User: The target is a PepSY domain-containing protein from Gammaproteobacteria.

Target sequence: MSTGDSSADVLARCGEPRSRDSLGYREVVGEWGKRYEVEVQEWVYGPWNGMLYFVRFEGNRLSAIQSRRGD

Starting nanobody, numbered sequentially along the chain: QVQLQESGGGLVQAGGSLRLSCAASGTISNAFEMGWYRQAPGKERELVAGILLEFTTNYADSVKGRFTISRDNAKNTVYLQMNSLKPEDTAVYYCAVIVPSRGSGYSADDYWGQGTQVTVSS

Structure prediction before any mutation:
Amino acid sequence: MSTGDSSADVLARCGEPRSRDSLGYREVVGEWGKRYEVEVQEWVYGPWNGMLYFVRFEGNRLSAIQSRRGD
Amino acid sequence: QVQLQESGGGLVQAGGSLRLSCAASGTISNAFEMGWYRQAPGKERELVAGILLEFTTNYADSVKGRFTISRDNAKNTVYLQMNSLKPEDTAVYYCAVIVPSRGSGYSADDYWGQGTQVTVSS
């Protein structure tokens, strides 16, 4: 896998997250200067070994992962 | 099945450095996390550093700026470079791989090495 390319890939690899939250929308400037908005979602996995993992997508693309203790 | 072998632990004086290695055998391409946890006496095991979804690295706040995780894909090996060591870093360090269970993010299979002792003297 070219890591982190799509939310579908993460879903197939990691399964259904324990929660999904919309964090709103973000403006993106694409090719040729065209502006559009993408949804920002956050999927929560875990707790695994005491850690929760917050996986963020902009549109369908993985953009960040954060973790914290969730026990 | 994944088998993990740690090396590189030992005794070091405060301010010193160590480099831990974790060689993996078996398939780890489906891992959510490959990295390092540690457990000090009387404490719960905690994440130290991990490589998440081959996308990013994650560090415990207590080690940021001092520890660096890296991976050699050709050797299927993960390293933890530990600099500016402190007595509170004393612990058994475990290499771990976390693989989510199929169909659910509620559970995962985890694979652990035997652990390597790191002792930092003042």
């Amino acid at each position: 896998m070219s890591t982190g390319d799509s939310s579908a890939d993460v879903l197939a690899r990691c399964g259904e997250p324990r929660s999904r939250d919309s964090l709103g929308y973000r403006e993106v400037v694409g090719e040729w200067g065209k502006r559009y908005e993408v949804e920002v979602q956050e999927w929560v996995y875990g707790p695994w070994n005491g850690m929760l993992y917050f996986v963020r997508f902009e549109g369908n693309r993985l953009s960040a992962i954060q973790s914290r203790r969730g026990d | 099945q994944v088998q993990l072998q740690e090396s590189g632990g030992g005794l070091v004086q405060a301010g010193g450095s160590l480099r831990l290695s974790c060689a993996a055998s078996g398939t780890i391409s489906n891992a959510f996390e490959m990295g390092w946890y540690r457990q000090a006496p009387g404490k719960e095991r905690e994440l130290v550093a991990g490589i998440l979804l081959e996308f990013t690295t994650n560090y415990a706040d207590s080690v940021k700026g001092r520890f660096t995780i890296s991976r050699d894909n050709a050797k299927n090996t993960v390293y933890l470079q530990m600099n500016s060591l402190k007595p509170e870093d004393t612990a058994v360090y475990y290499c771990a791989v976390i693989v989510p269970s199929r169909g659910s993010g509620y559970s995962a299979d985890d694979y652990w090495g035997q652990g390597t002792q790191v002792t930092v003297s003042s």

Advisor: All the structures and binding changes here are computed predictions, and none is confirmed by measurement.

User: What does S107N/A108L do in the nanobody's CDR3?

Advisor: It scores far below the starting design, which remains the template. Ala108 rests against target Trp48, which Ser107 only grazes. Leucine may be too bulky there, but the mutant has no reliable pose to show it.

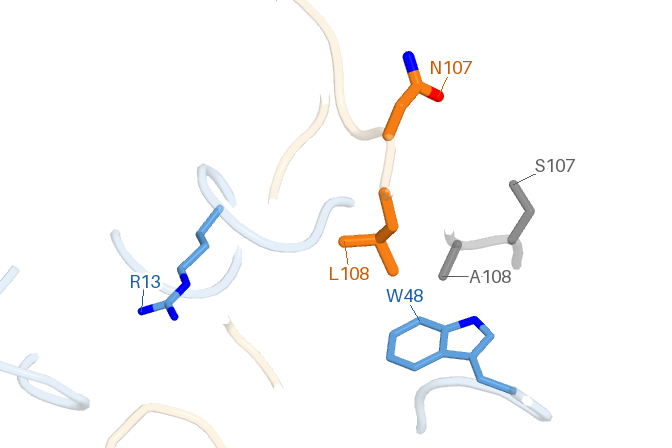
S107N/A108L on the template's pose near target Arg13 and Trp48, with old side chains gray, new ones orange and target residues blue. Throughout, dashed lines are the polar contacts of just the one model drawn; the text goes by what most predictions agree on, which may be fewer bonds.

User: And L53P/N58L in CDR2?

Advisor: This pair is predicted to diminish binding sharply. The binder's Leu53 lies against target Val10, Arg13 and Ile65, and its Asn58 hydrogen-bonds to target Ser67. Proline constrains the backbone and leucine's side chain cannot hydrogen-bond, so either could be responsible.

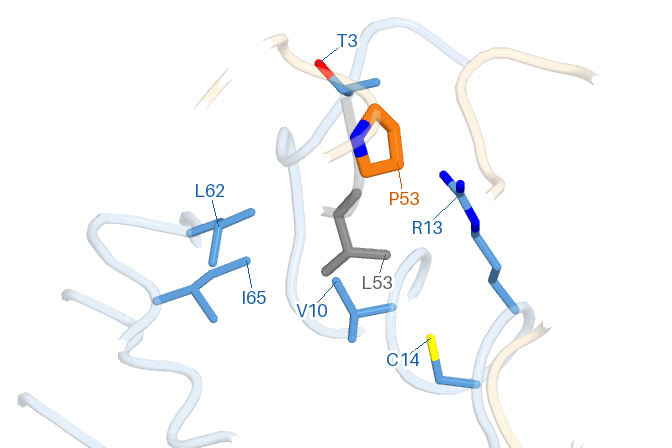
L53P on the template's pose near target Val10, Arg13 and Ile65.

User: What about L53T/E54Y/I98M?

Advisor: By the model, it is much less likely to bind. Threonine offers less nonpolar surface than Leu53, and flexible methionine replaces the Ile98 that sits against target Trp48. Glu54 has little contact to lose. The three effects cannot be separated.

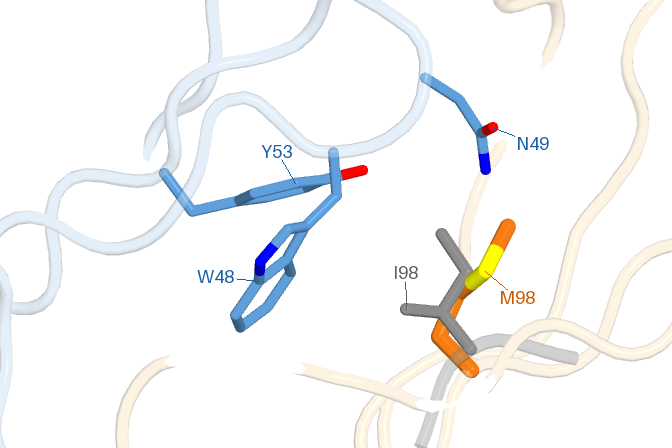
I98M on the template's pose near target Trp48, Asn49 and Tyr53.

User: How does F55G/N58D fare?

Advisor: It scores well below the template. Phe55 covers target Leu62 through Ile65, whereas glycine has no side chain and may loosen CDR2. Aspartate also puts a charge where Asn58 bonds to target Ser67.

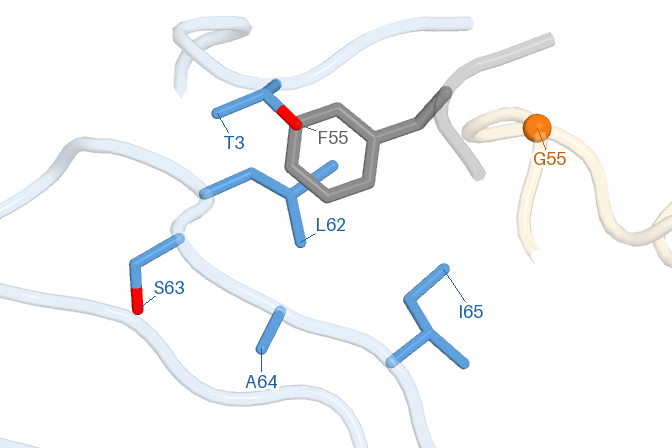
F55G beside target Leu62, Ser63, Ala64 and Ile65.

User: What happens with G103L/S104N in CDR3?

Advisor: The mutant scores above the template and takes its place. The contacts don't explain why: both old residues skim the target around Gly15 and Glu16, Leu103 makes no lasting contact, and Asn104 only brushes target Cys14 and Glu16.

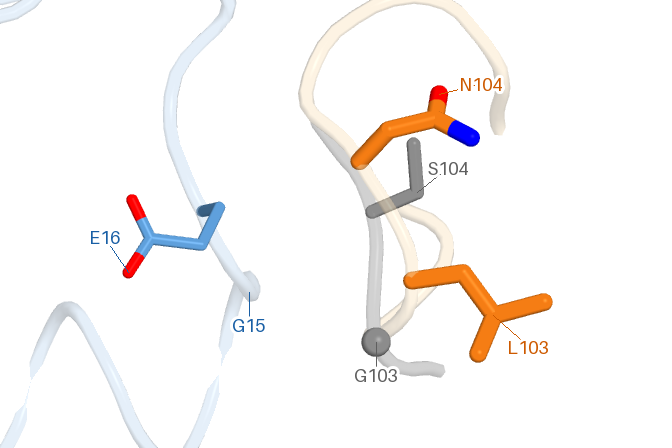
G103L/S104N near target Gly15 and Glu16.

User: And L52F/L53F?

Advisor: Predicted binding drops steeply. Both binder leucines touch target Ile65, with Leu52 also meeting target Tyr53. Two aromatic rings may crowd this nonpolar patch, though no dependable pose emerges.

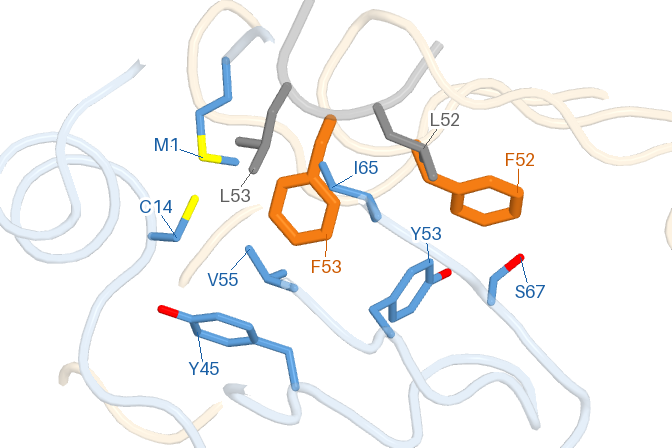
L52F/L53F near target Tyr53, Val55 and Ile65.

User: What comes of L53D/G105I?

Advisor: The model finds it far less likely to bind. Aspartate brings a charge to nonpolar target Val10 and Ile65. The binder's Gly105 makes backbone hydrogen bonds with target Glu16 and Gly46, a close approach that branched isoleucine could obstruct.

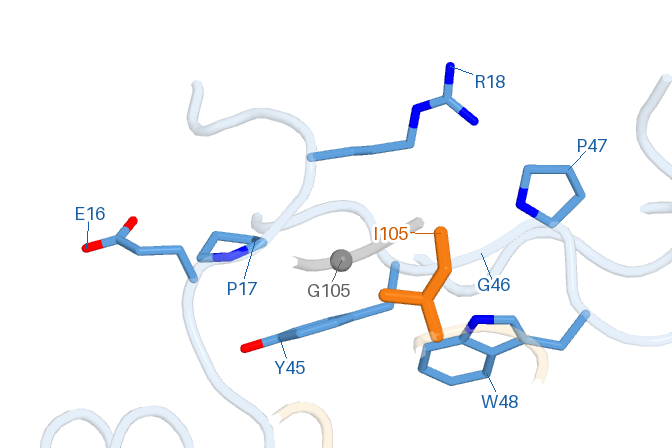
G105I on the template's pose near target Glu16, Tyr45 and Gly46.

User: How about E33W/F55L?

Advisor: It scores far below the template. Glu33 in CDR1 hydrogen-bonds to target Tyr53, and bulky tryptophan is unlikely to reproduce that bond. Leucine also replaces the ring along target Leu62 through Ile65, but this pair cannot show whether that matters.

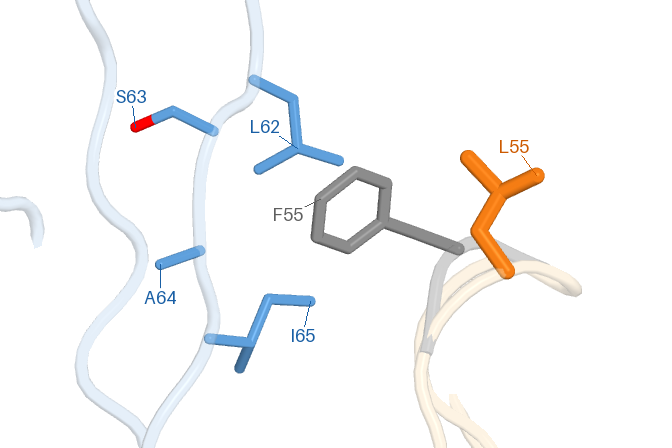
F55L on the template's pose beside target Leu62 through Ile65.

User: What does N30G/L52F do?

Advisor: It is predicted to diminish binding greatly. Asn30 hardly reaches target Arg13, so suspicion falls on the larger ring replacing Leu52 against target Tyr53 and Ile65. Glycine could also unsettle CDR1.

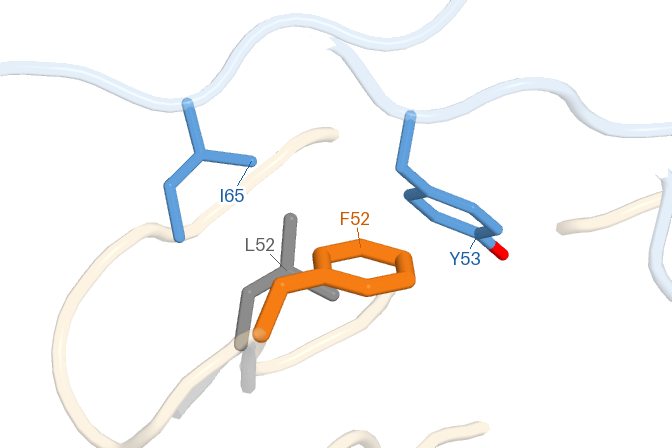
L52F on the template's pose near target Tyr53 and Ile65.

User: And S101I/Y106W in CDR3?

Advisor: This mutant scores below the template. Trp106 keeps the contact Tyr106 makes with target Arg18 but loses the backbone hydrogen bond to target Trp48, which may explain the decline. Ile101, like the serine, only grazes the target.

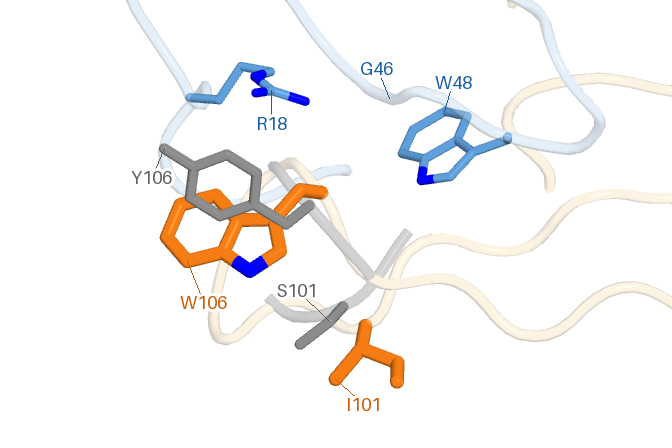
S101I/Y106W near target Arg18, Gly46 and Trp48.

User: What about I98T/Y106N?

Advisor: By the model, binding becomes much less likely. Ile98 leans on target Trp48 and Tyr106 on target Arg18. Both swaps bring smaller, polar side chains, which probably cover those residues poorly.

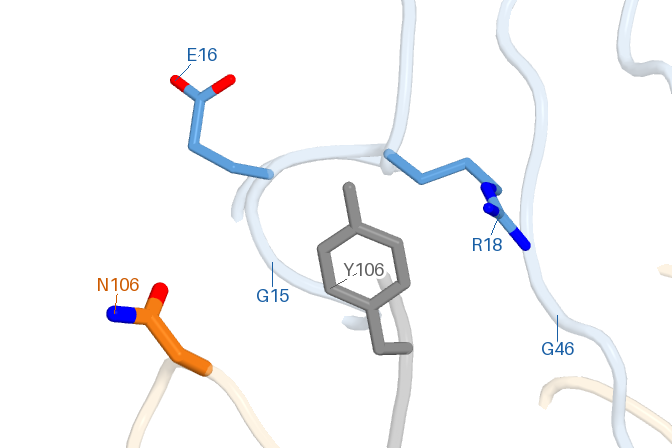
Y106N on the template's pose near target Glu16, Arg18 and Gly46.

User: How does P100F/R102P/Y106F fare?

Advisor: It scores far below the template. Pro100 nestles against target Cys14 and Trp48, while Arg102 skims target Ala12 through Gly15. Removing one proline and adding another may reshape CDR3. The loss of Tyr106's hydroxyl cannot be judged separately.

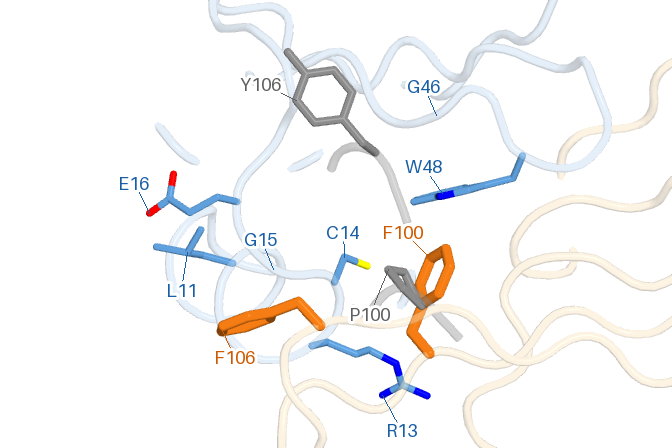
P100F and Y106F near target Cys14, Glu16 and Trp48.

User: What happens with F32L/S107A?

Advisor: The pair is predicted to diminish binding severely. Phe32 in CDR1 sits among target Tyr45, Trp48, Tyr53 and Val55, a largely aromatic pocket that leucine may fill less well. Ser107 is peripheral, making it the weaker suspect.

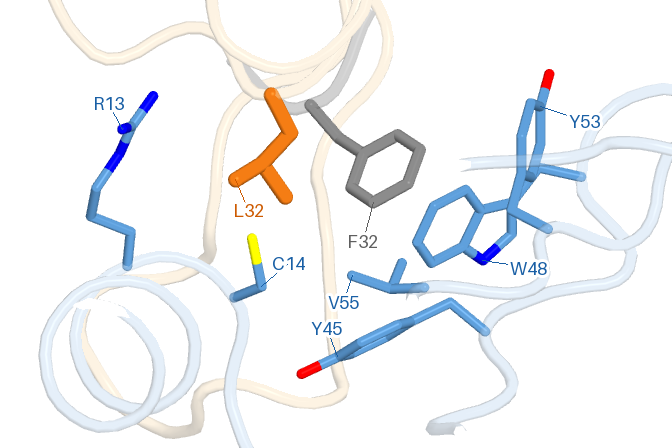
F32L on the template's pose among target Tyr45, Trp48, Tyr53 and Val55.

User: And P100A/N104S/D109Y?

Advisor: This mutant is far less likely to bind, by the model. Alanine gives up Pro100's rigid ring against target Cys14 and Trp48, a plausible cost. Asn104, which reverts to serine, makes only faint contact, and Asp109 has no stable contact.

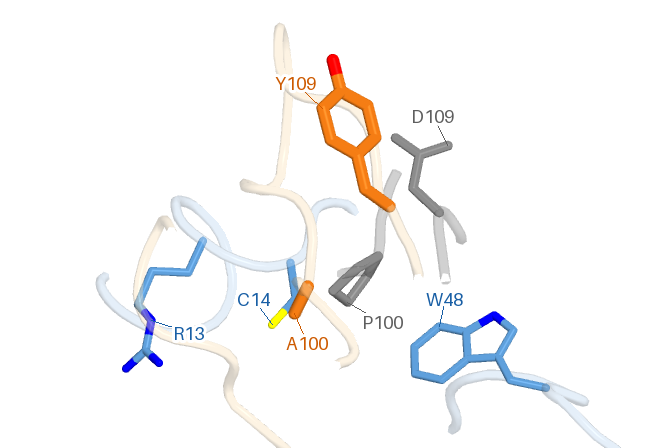
P100A and D109Y on the template's pose near target Arg13, Cys14 and Trp48.

User: What does R102K/S107L/D110T do?

Advisor: It is predicted to boost binding and becomes the template. Asp110 only brushes target Asn49, whereas Thr110 hydrogen-bonds to it and fits against it, as threonine's hydroxyl and methyl allow. Lys102 and Leu107 touch the target lightly, like their predecessors. The new bond may explain the gain, but no mutant isolates it.

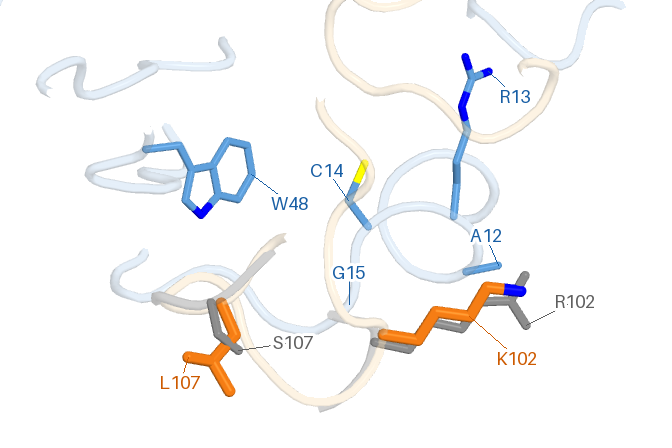
R102K and S107L near target Ala12 through Gly15 and Trp48.

User: How about L52F/N58D?

Advisor: It scores well below the template. A ring again replaces Leu52 against target Tyr53 and Ile65, and a charged residue replaces Asn58 at target Ser67. Each swap appears in earlier steep declines, though never alone.

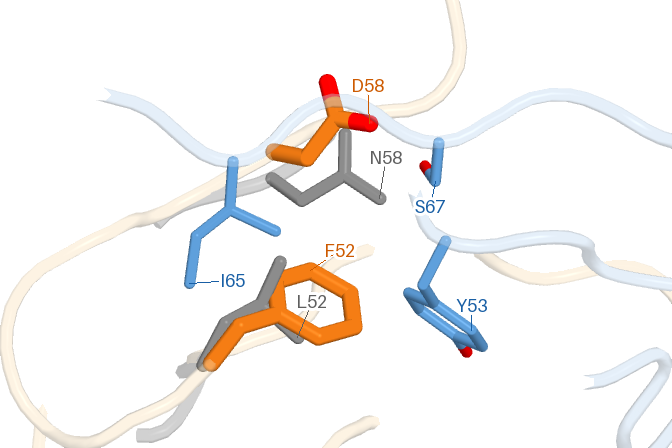
L52F/N58D on the template's pose near target Tyr53, Ile65 and Ser67.

User: What comes of E54W/K102T?

Advisor: The model rates binding much less likely. Glu54 grazes target Arg13 and Lys102 skims target Ala12 through Glu16, so the contacts explain little. Both swaps remove a charge, and Glu54's attraction to the arginine may matter.

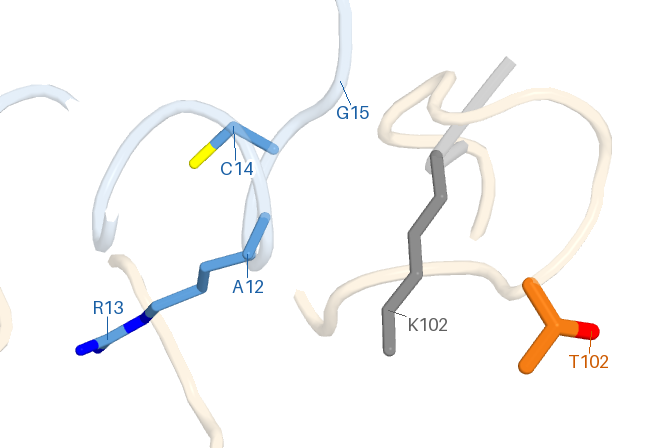
K102T on the template's pose near target Ala12 through Gly15.

User: And L52I/F55L?

Advisor: This mutant scores above the template and replaces it. Ile52 keeps the contacts with target Tyr53 and Ile65. Leu55 meets target Ser2 instead of Leu62 through Ile65, and the binder's Leu53 gains contact and a backbone hydrogen bond with target Met1.

The binder's Phe32 trades target Val55 for Cys14, Tyr37 loses its hydrogen bond to target Tyr53, and Glu44 loses its salt bridge to target Arg69. Engaging the target's N-terminus may outweigh these losses. Since F55L is tolerated here, E33W looks the likelier problem in E33W/F55L.

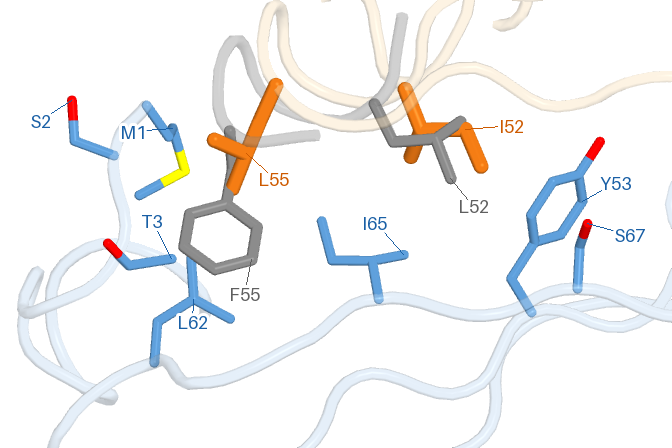
L52I/F55L near target Met1, Ser2, Tyr53 and Ile65.

User: Which design is best overall?

Advisor: The current template, carrying L52I/F55L/R102K/G103L/S104N/S107L/D110T. It scores far above the start, with moderate confidence in its predicted interface.

Final sequence: QVQLQESGGGLVQAGGSLRLSCAASGTISNAFEMGWYRQAPGKERELVAGIILELTTNYADSVKGRFTISRDNAKNTVYLQMNSLKPEDTAVYYCAVIVPSKLNGYLADTYWGQGTQVTVSS

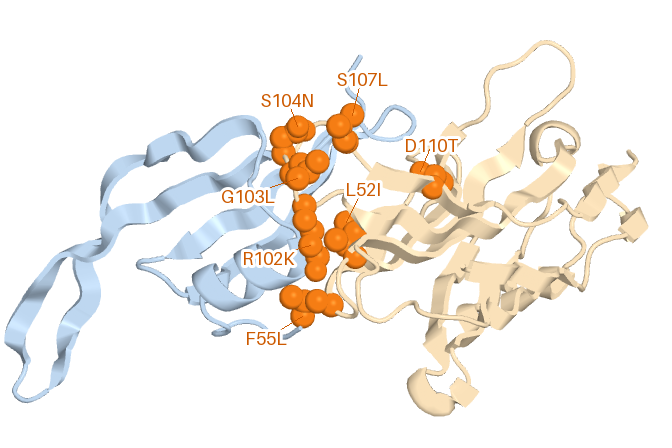
The final complex, with the target pale blue, the binder pale orange and the changed side chains as orange spheres.

User: What does this target want from a binder?

Advisor: The predictions favor nonpolar cover for target Trp48, supplied by the binder's Phe32, Ile98, Pro100 and Ala108, and aliphatic side chains at binder positions 52 and 53 against target Ile65. Position 55 can be leucine, at least alongside Ile52.

Around that core they favor hydrogen bonds from binder Glu33 to target Tyr53, Asn58 to target Ser67 and Thr110 to target Asn49. Binder Gly105 allows backbone pairing with target Glu16 and Gly46, and Tyr106 covers target Arg18. In the final model, binder Glu54 forms a salt bridge with target Arg13, and Lys102 bonds to the backbone of target Ala12.

They disfavor phenylalanine at binder position 52, polar residues, proline or a ring at 53, replacing Asn58 or Pro100, and added bulk at 33, 105 or 108. Every mutant combines swaps, so these single-position preferences remain inferences.